Mutating a nanobody against an antibiotic biosynthesis monooxygenase

A histidine sat on a helix of the target, offering a ring that could both accept close packing and form hydrogen bonds. The target was an antibiotic biosynthesis monooxygenase from an Alphaproteobacteria bacterium, and the binder was a nanobody of 124 residues. Nothing was measured in a laboratory: every structure and every effect was computed.

The target sequence was: MSCVHTAHLVLKPECIERFKARIRKHAEMCLHVEDGCLDFRTFQDREDPTRFMMFEVYADKDADTVHRNTPHFKQLRGEIDEWVTEREWWFWEEFSET

The starting nanobody was: QVQLQESGGGLVQTGGSLRLSCKASGRISDRFLLAWSRQAPGKQREFVASIRRDDGDTYYSGSVKGRFTVSRDNAKETVYLQMNDLKPEDSAVYYCAAKLLGALLPRGEKVIYWGRGTQVTVSS

Residues were numbered sequentially along each chain, without an antibody numbering scheme. The nanobody's CDR1 and CDR2 loops gathered around that histidine, the target's His32, while CDR3 reached the target's loop at Asp35 and strand at Leu38. Each variant was made from the running best, initially the starting design, and compared with it.

The first variant combined Lys99→Arg and Val111→Lys in CDR3. Lys99 had hydrogen-bonded to the target's backbone at Leu31, Glu34 and Cys37 and rested against Asp35 and Leu38, while Val111 lay on the target's Leu38. The pair rendered the binder less potent in the prediction and was dropped. No reliable pose emerged, but arginine's broad tip may have fitted poorly where lysine's compact amine had sat.

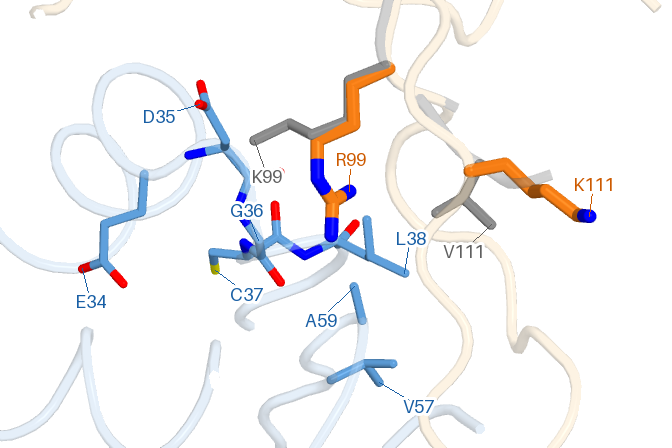
Lys99→Arg and Val111→Lys, overlaid on the earlier pose near target Glu34, Asp35, Cys37 and Leu38, with old side chains gray, new ones orange and target residues blue. In every panel, a dashed line is a polar contact in that particular model; the description keeps to bonds found in a majority of the models.

Next came Arg52→Leu in CDR2 and Ile112→Lys in CDR3. Arg52 had grazed the target's Leu31 and His32, and Ile112 had leaned on its Asp35. The predicted hold on the target was looser. Lysine beside an aspartate might look attractive, but the uncertain pose gave no evidence of a salt bridge.

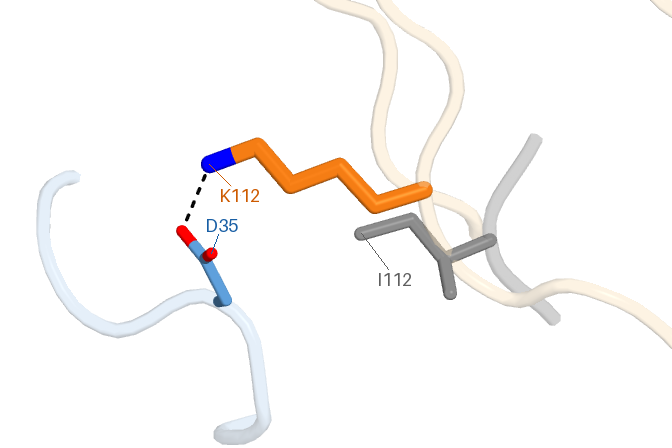
Ile112→Lys beside target Asp35.

Two changes were made to CDR3: Leu101→Ile and Ala103→Val. Leu101 had rested on the target's Leu38, while Ala103 touched its Phe55 and made a backbone hydrogen bond to Asp39. The computed outcome was a decline in binding, with no dependable structure. Both new residues branch close to the backbone, and either could have disturbed the loop.

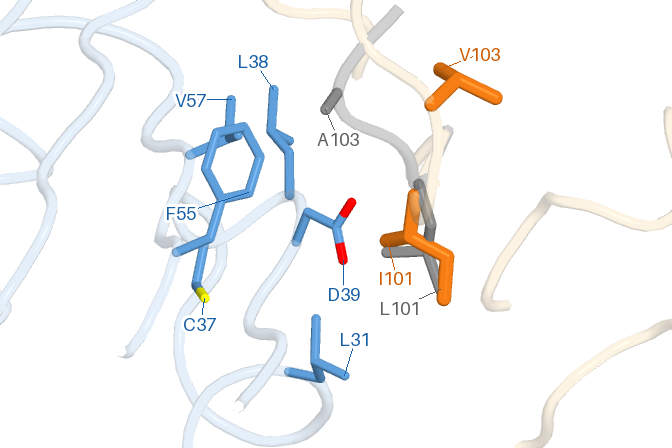
Leu101→Ile and Ala103→Val, overlaid on the earlier pose near target Leu38, Asp39 and Phe55.

Gly102→Tyr and Ala103→Lys altered the same stretch. Gly102 had been hydrogen-bonded, backbone to backbone, with the target's Leu38, next to Ala103's bond to Asp39. The mutations left the binder less potent, as modelled, and its placement unresolved. Large side chains may have kept the two backbones apart.

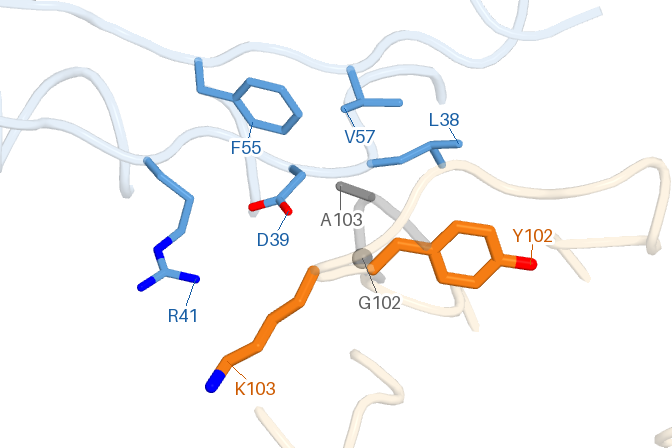
Gly102→Tyr and Ala103→Lys near target Leu38, Asp39 and Phe55.

The next changes were Leu33→Tyr in CDR1, where leucine had touched the target's His32, and Val111→Ile, over the target's Leu38. The expected effect was a looser hold. Without a trustworthy pose the cause stayed open, though tyrosine could have crowded the histidine.

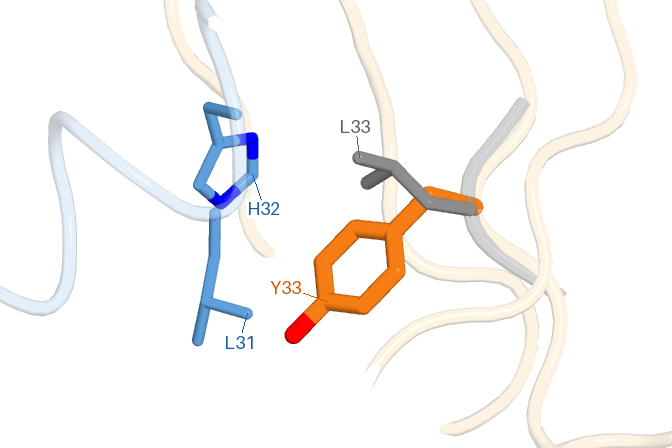
Leu33→Tyr, overlaid on the earlier pose near target Leu31 and His32.

Leu33→Ile revisited the contact with the target's His32, together with Asp57→Glu in CDR2, where aspartate had sat near the like charge of the target's Glu28. Predicted binding declined, and the complex was poorly defined. Glutamate kept the negative charge, while isoleucine changed the shape offered to the histidine.

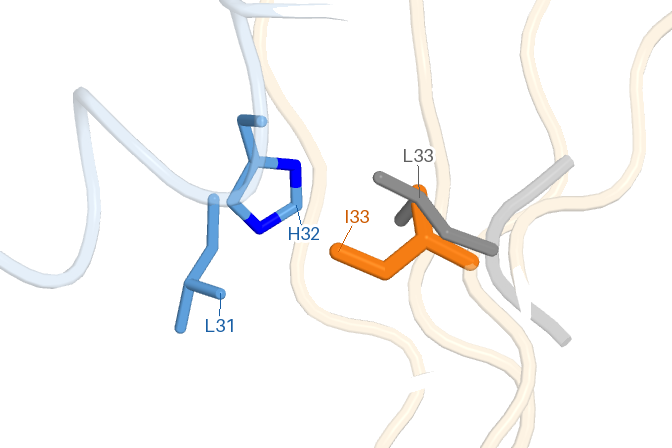
Leu33→Ile near target Leu31 and His32.

Lys99→Ser shortened the residue that had bonded to the target's backbone around Glu34, and Leu101→Phe enlarged one lying on its Leu38. Together they made the binder less potent by prediction. No pose could be trusted, but serine was probably too short to reach lysine's partners.

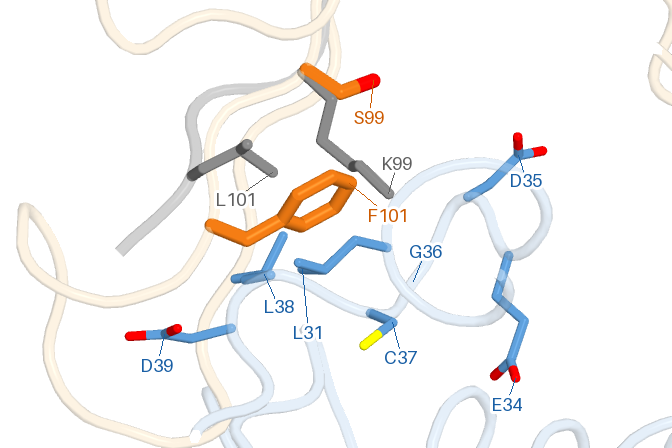
Lys99→Ser and Leu101→Phe, overlaid on the earlier pose near target Leu31, Glu34, Cys37 and Leu38.

Another variant paired Tyr59→Val in CDR2 with Gly102→Leu. Tyr59 had covered the target's Met29, His32 and Val33, and Gly102 had bonded to the backbone of its Leu38. The modelled hold was far looser, with no settled binding mode. Losing a broad ring from the helix and adding bulk against the strand were both plausible causes.

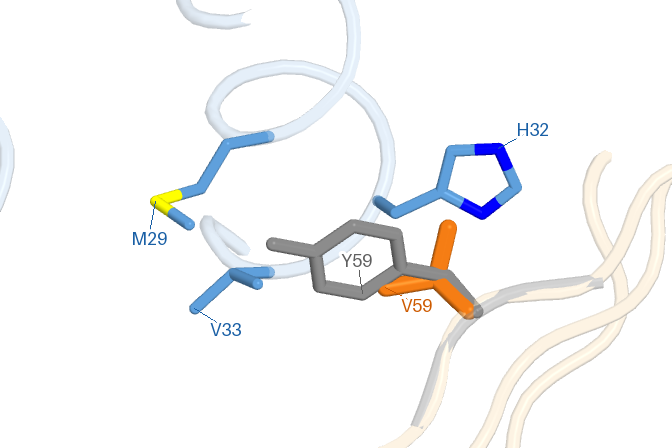
Tyr59→Val, overlaid on the earlier pose near target Met29, His32 and Val33.

CDR3 then received Leu100→Val and Val111→Tyr. Leu100 had only brushed the target's Leu38, while Val111 sat against it. The outcome was a steep decline in predicted binding. No credible structure explained it, and the starting design remained the running best.

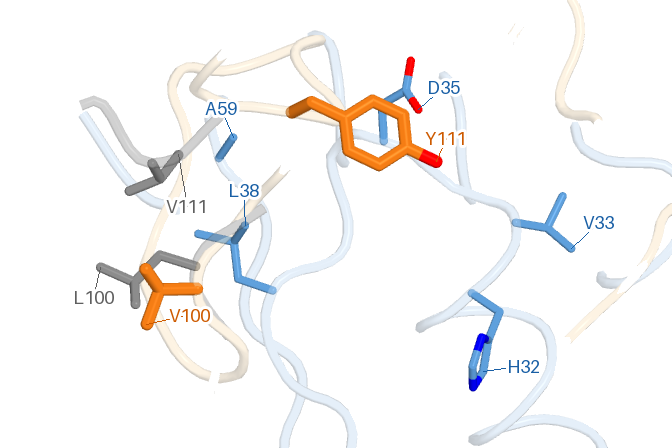
Leu100→Val and Val111→Tyr, overlaid on the earlier pose near target Asp35, Leu38 and Ala59.

Leu101→Ile returned, now with Ile112→Leu. The old residues had rested on the target's Leu38 and Asp35, respectively. This pair rendered the binder more potent in the prediction and became the running best. Ile101 reached the target's Leu31 as well as Leu38, while Leu112 only skimmed Asp35. The wider hydrophobic contact may have helped, although neither mutation was tested alone. The result also cast suspicion on Ala103→Val in the earlier variant containing Ile101.

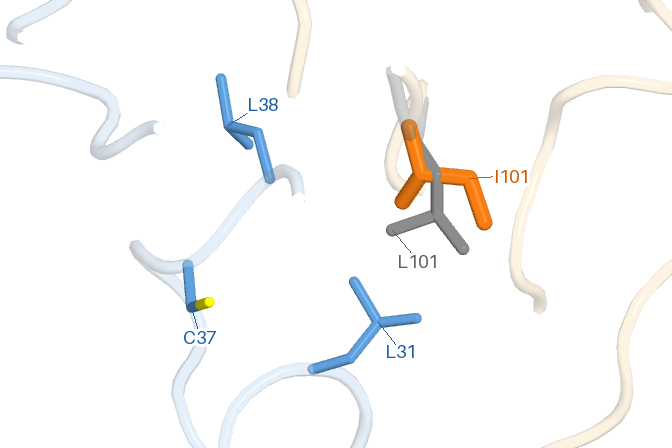
Leu101→Ile near target Leu31 and Leu38.

On this new background came Arg52→Trp and Leu100→Phe, at positions that had lightly touched the target's His32 and Leu38, respectively. The computed hold was much looser, and the pose was uncertain. Light contact did not necessarily mean room for a ring. Both replacements of Leu100 had now accompanied large losses, so it may have helped to shape CDR3.

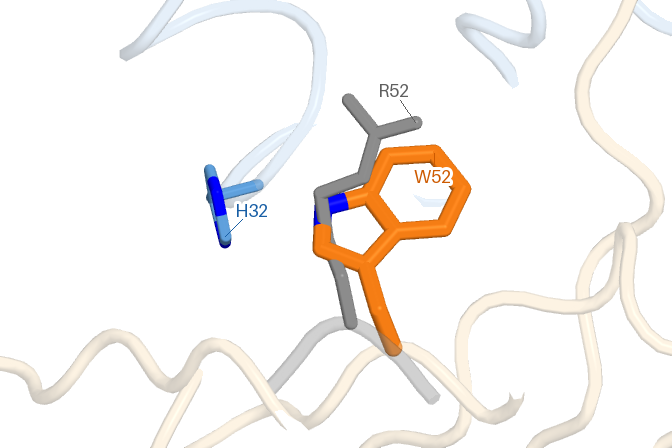
Arg52→Trp beside target His32.

Tyr59→His was tried with Arg107→Leu in CDR3. Tyr59 had by now spread over the target's Glu28, Met29, His32 and Val33, and Arg107 had hydrogen-bonded to the backbone of its Glu94. Predicted binding fell sharply, leaving no reliable complex. Histidine, like valine before it, may have covered too little of the helix, and leucine could not supply arginine's side-chain bond.

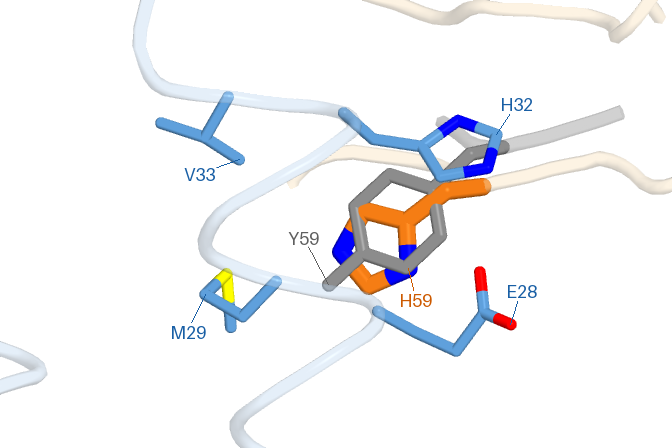
Tyr59→His near target Glu28, Met29, His32 and Val33.

Leu33→Thr and Ala103→Met replaced the leucine against the target's His32 and the alanine beside its Asp39 and Phe55. They made the binder far less potent, as computed, with no convincing placement. Threonine offered less nonpolar surface, and methionine, like the other replacements of Ala103, may have been too large.

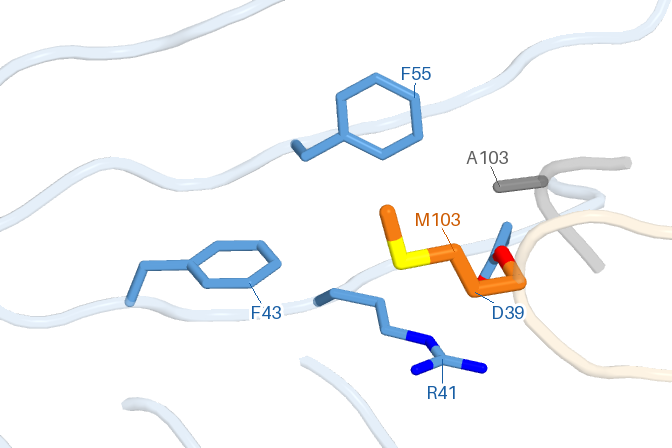
Ala103→Met near target Asp39, Arg41 and Phe55.

Asp57→Gly removed the negative charge near the target's Glu28, while Lys99→Arg again replaced the lysine bonded to the target's backbone. The expected hold was far looser, and the pose could not be established. Any relief from repulsion was apparently outweighed, perhaps by arginine's poor fit or by glycine making CDR2 more flexible.

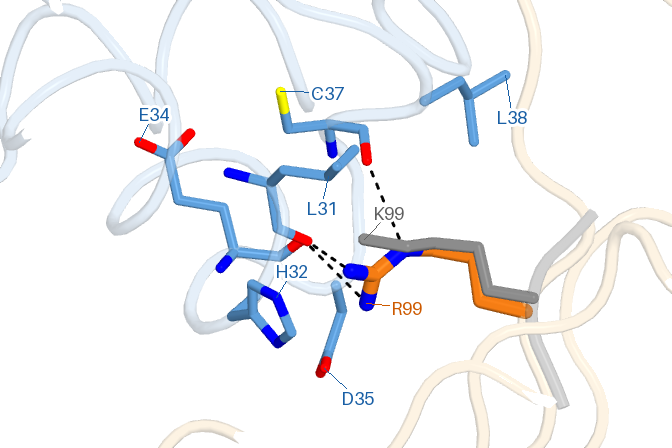
Lys99→Arg near target Leu31, Glu34, Asp35 and Cys37.

Two further changes were made to CDR3: Leu105→Tyr and Leu112→Gln. Leu105 had lain on the target's Leu38, and Leu112 had grazed its Asp35. The modelled outcome was a decline in binding. Tyr105 rested on the target's Val57 instead, and Gln112 hydrogen-bonded to the backbone of Asp35. The new bond may not have repaid the cost of stripping water from polar groups, or the lost contact with Leu38.

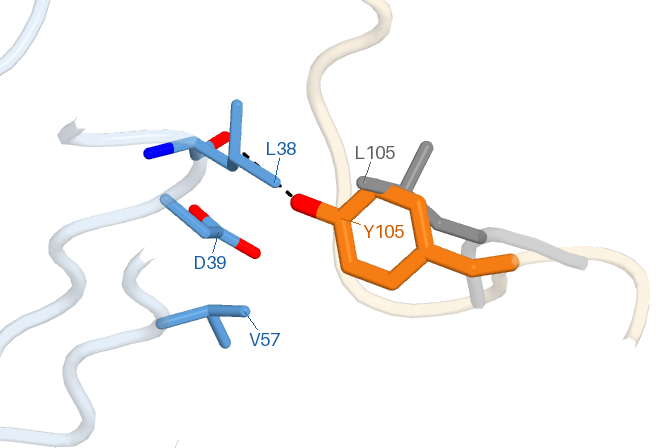
Leu105→Tyr near target Leu38, Asp39 and Val57.

Arg52→Lys was combined with Leu105→Val. Arg52 had made only glancing contact with the target's His32, while Leu105 sat on its Leu38. The mutations rendered the binder more potent by prediction, and both entered the running best. Lys52 settled against His32, whereas Val105 only brushed Leu38. The slimmer lysine may have fitted the histidine better while keeping the charge that leucine and tryptophan had lacked, though valine could also have contributed.

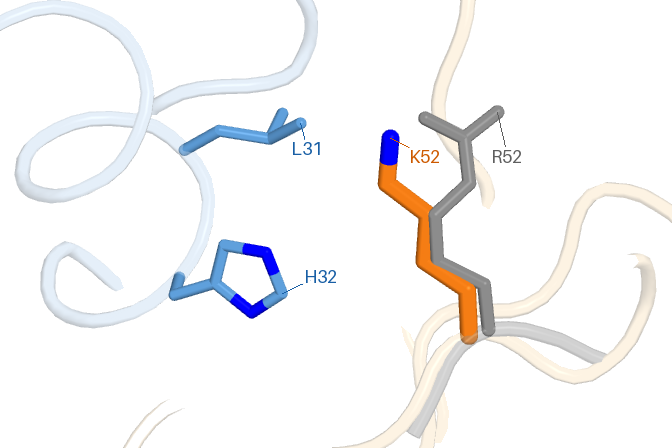
Arg52→Lys near target Leu31 and His32.

Arg107→Pro was then paired with Val111→Tyr. In the running best, Arg107 had rested on the target's Met1 and Val111 on its Leu38. The predicted hold was tighter, and both mutations were kept. Pro107 stayed on Met1, and Tyr111 covered the target's Ala59 as well as Leu38. Val105 also closed onto Leu38 and gained a backbone hydrogen bond to the target's Ser2. Proline may have stiffened the loop while tyrosine widened the contact. Because Tyr111 had earlier appeared in a much poorer variant, any benefit probably depended on the surrounding sequence.

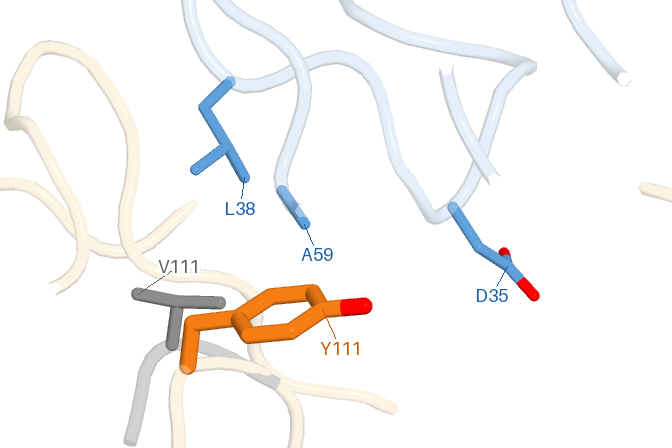
Val111→Tyr near target Asp35, Leu38 and Ala59.

That variant was the overall best, carrying Arg52→Lys, Leu101→Ile, Leu105→Val, Arg107→Pro, Val111→Tyr and Ile112→Leu. It was predicted to bind far better than the starting design, although its modelled interface was only moderately certain.

Its sequence was: QVQLQESGGGLVQTGGSLRLSCKASGRISDRFLLAWSRQAPGKQREFVASIKRDDGDTYYSGSVKGRFTVSRDNAKETVYLQMNDLKPEDSAVYYCAAKLIGALVPPGEKYLYWGRGTQVTVSS

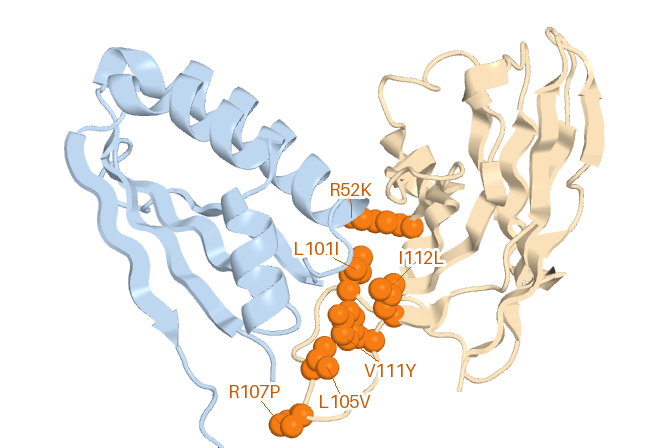
The final complex, with the target pale blue, the binder pale orange and side chains that differ from the start shown as orange spheres.

The predictions favored a binder that surrounded the target's His32, with Leu33, Phe47, Lys52 and Tyr59 packed around it and Ser50 supplying a hydrogen bond. They favored lysine at binder position 99 for the backbone of the target's Leu31, Glu34 and Cys37, and small residues at 102 and 103 beside the target's strand. Elsewhere in CDR3 they favored largely hydrophobic side chains: Ile101 on the target's Leu31, Val105 and Tyr111 on Leu38, Pro107 on Met1, and Leu112, with framework Trp114, against Asp35.

They disfavored variants that shrank Tyr59, enlarged Gly102 or Ala103, replaced Leu33, Lys99 or Leu100, or put charged or amide side chains at 111 and 112. Since every mutation came with a partner, these preferences were inferences from pairs. Overall, the predictions favored preserving the backbone hydrogen bonds and refining the packing around the target's His32 and Leu38.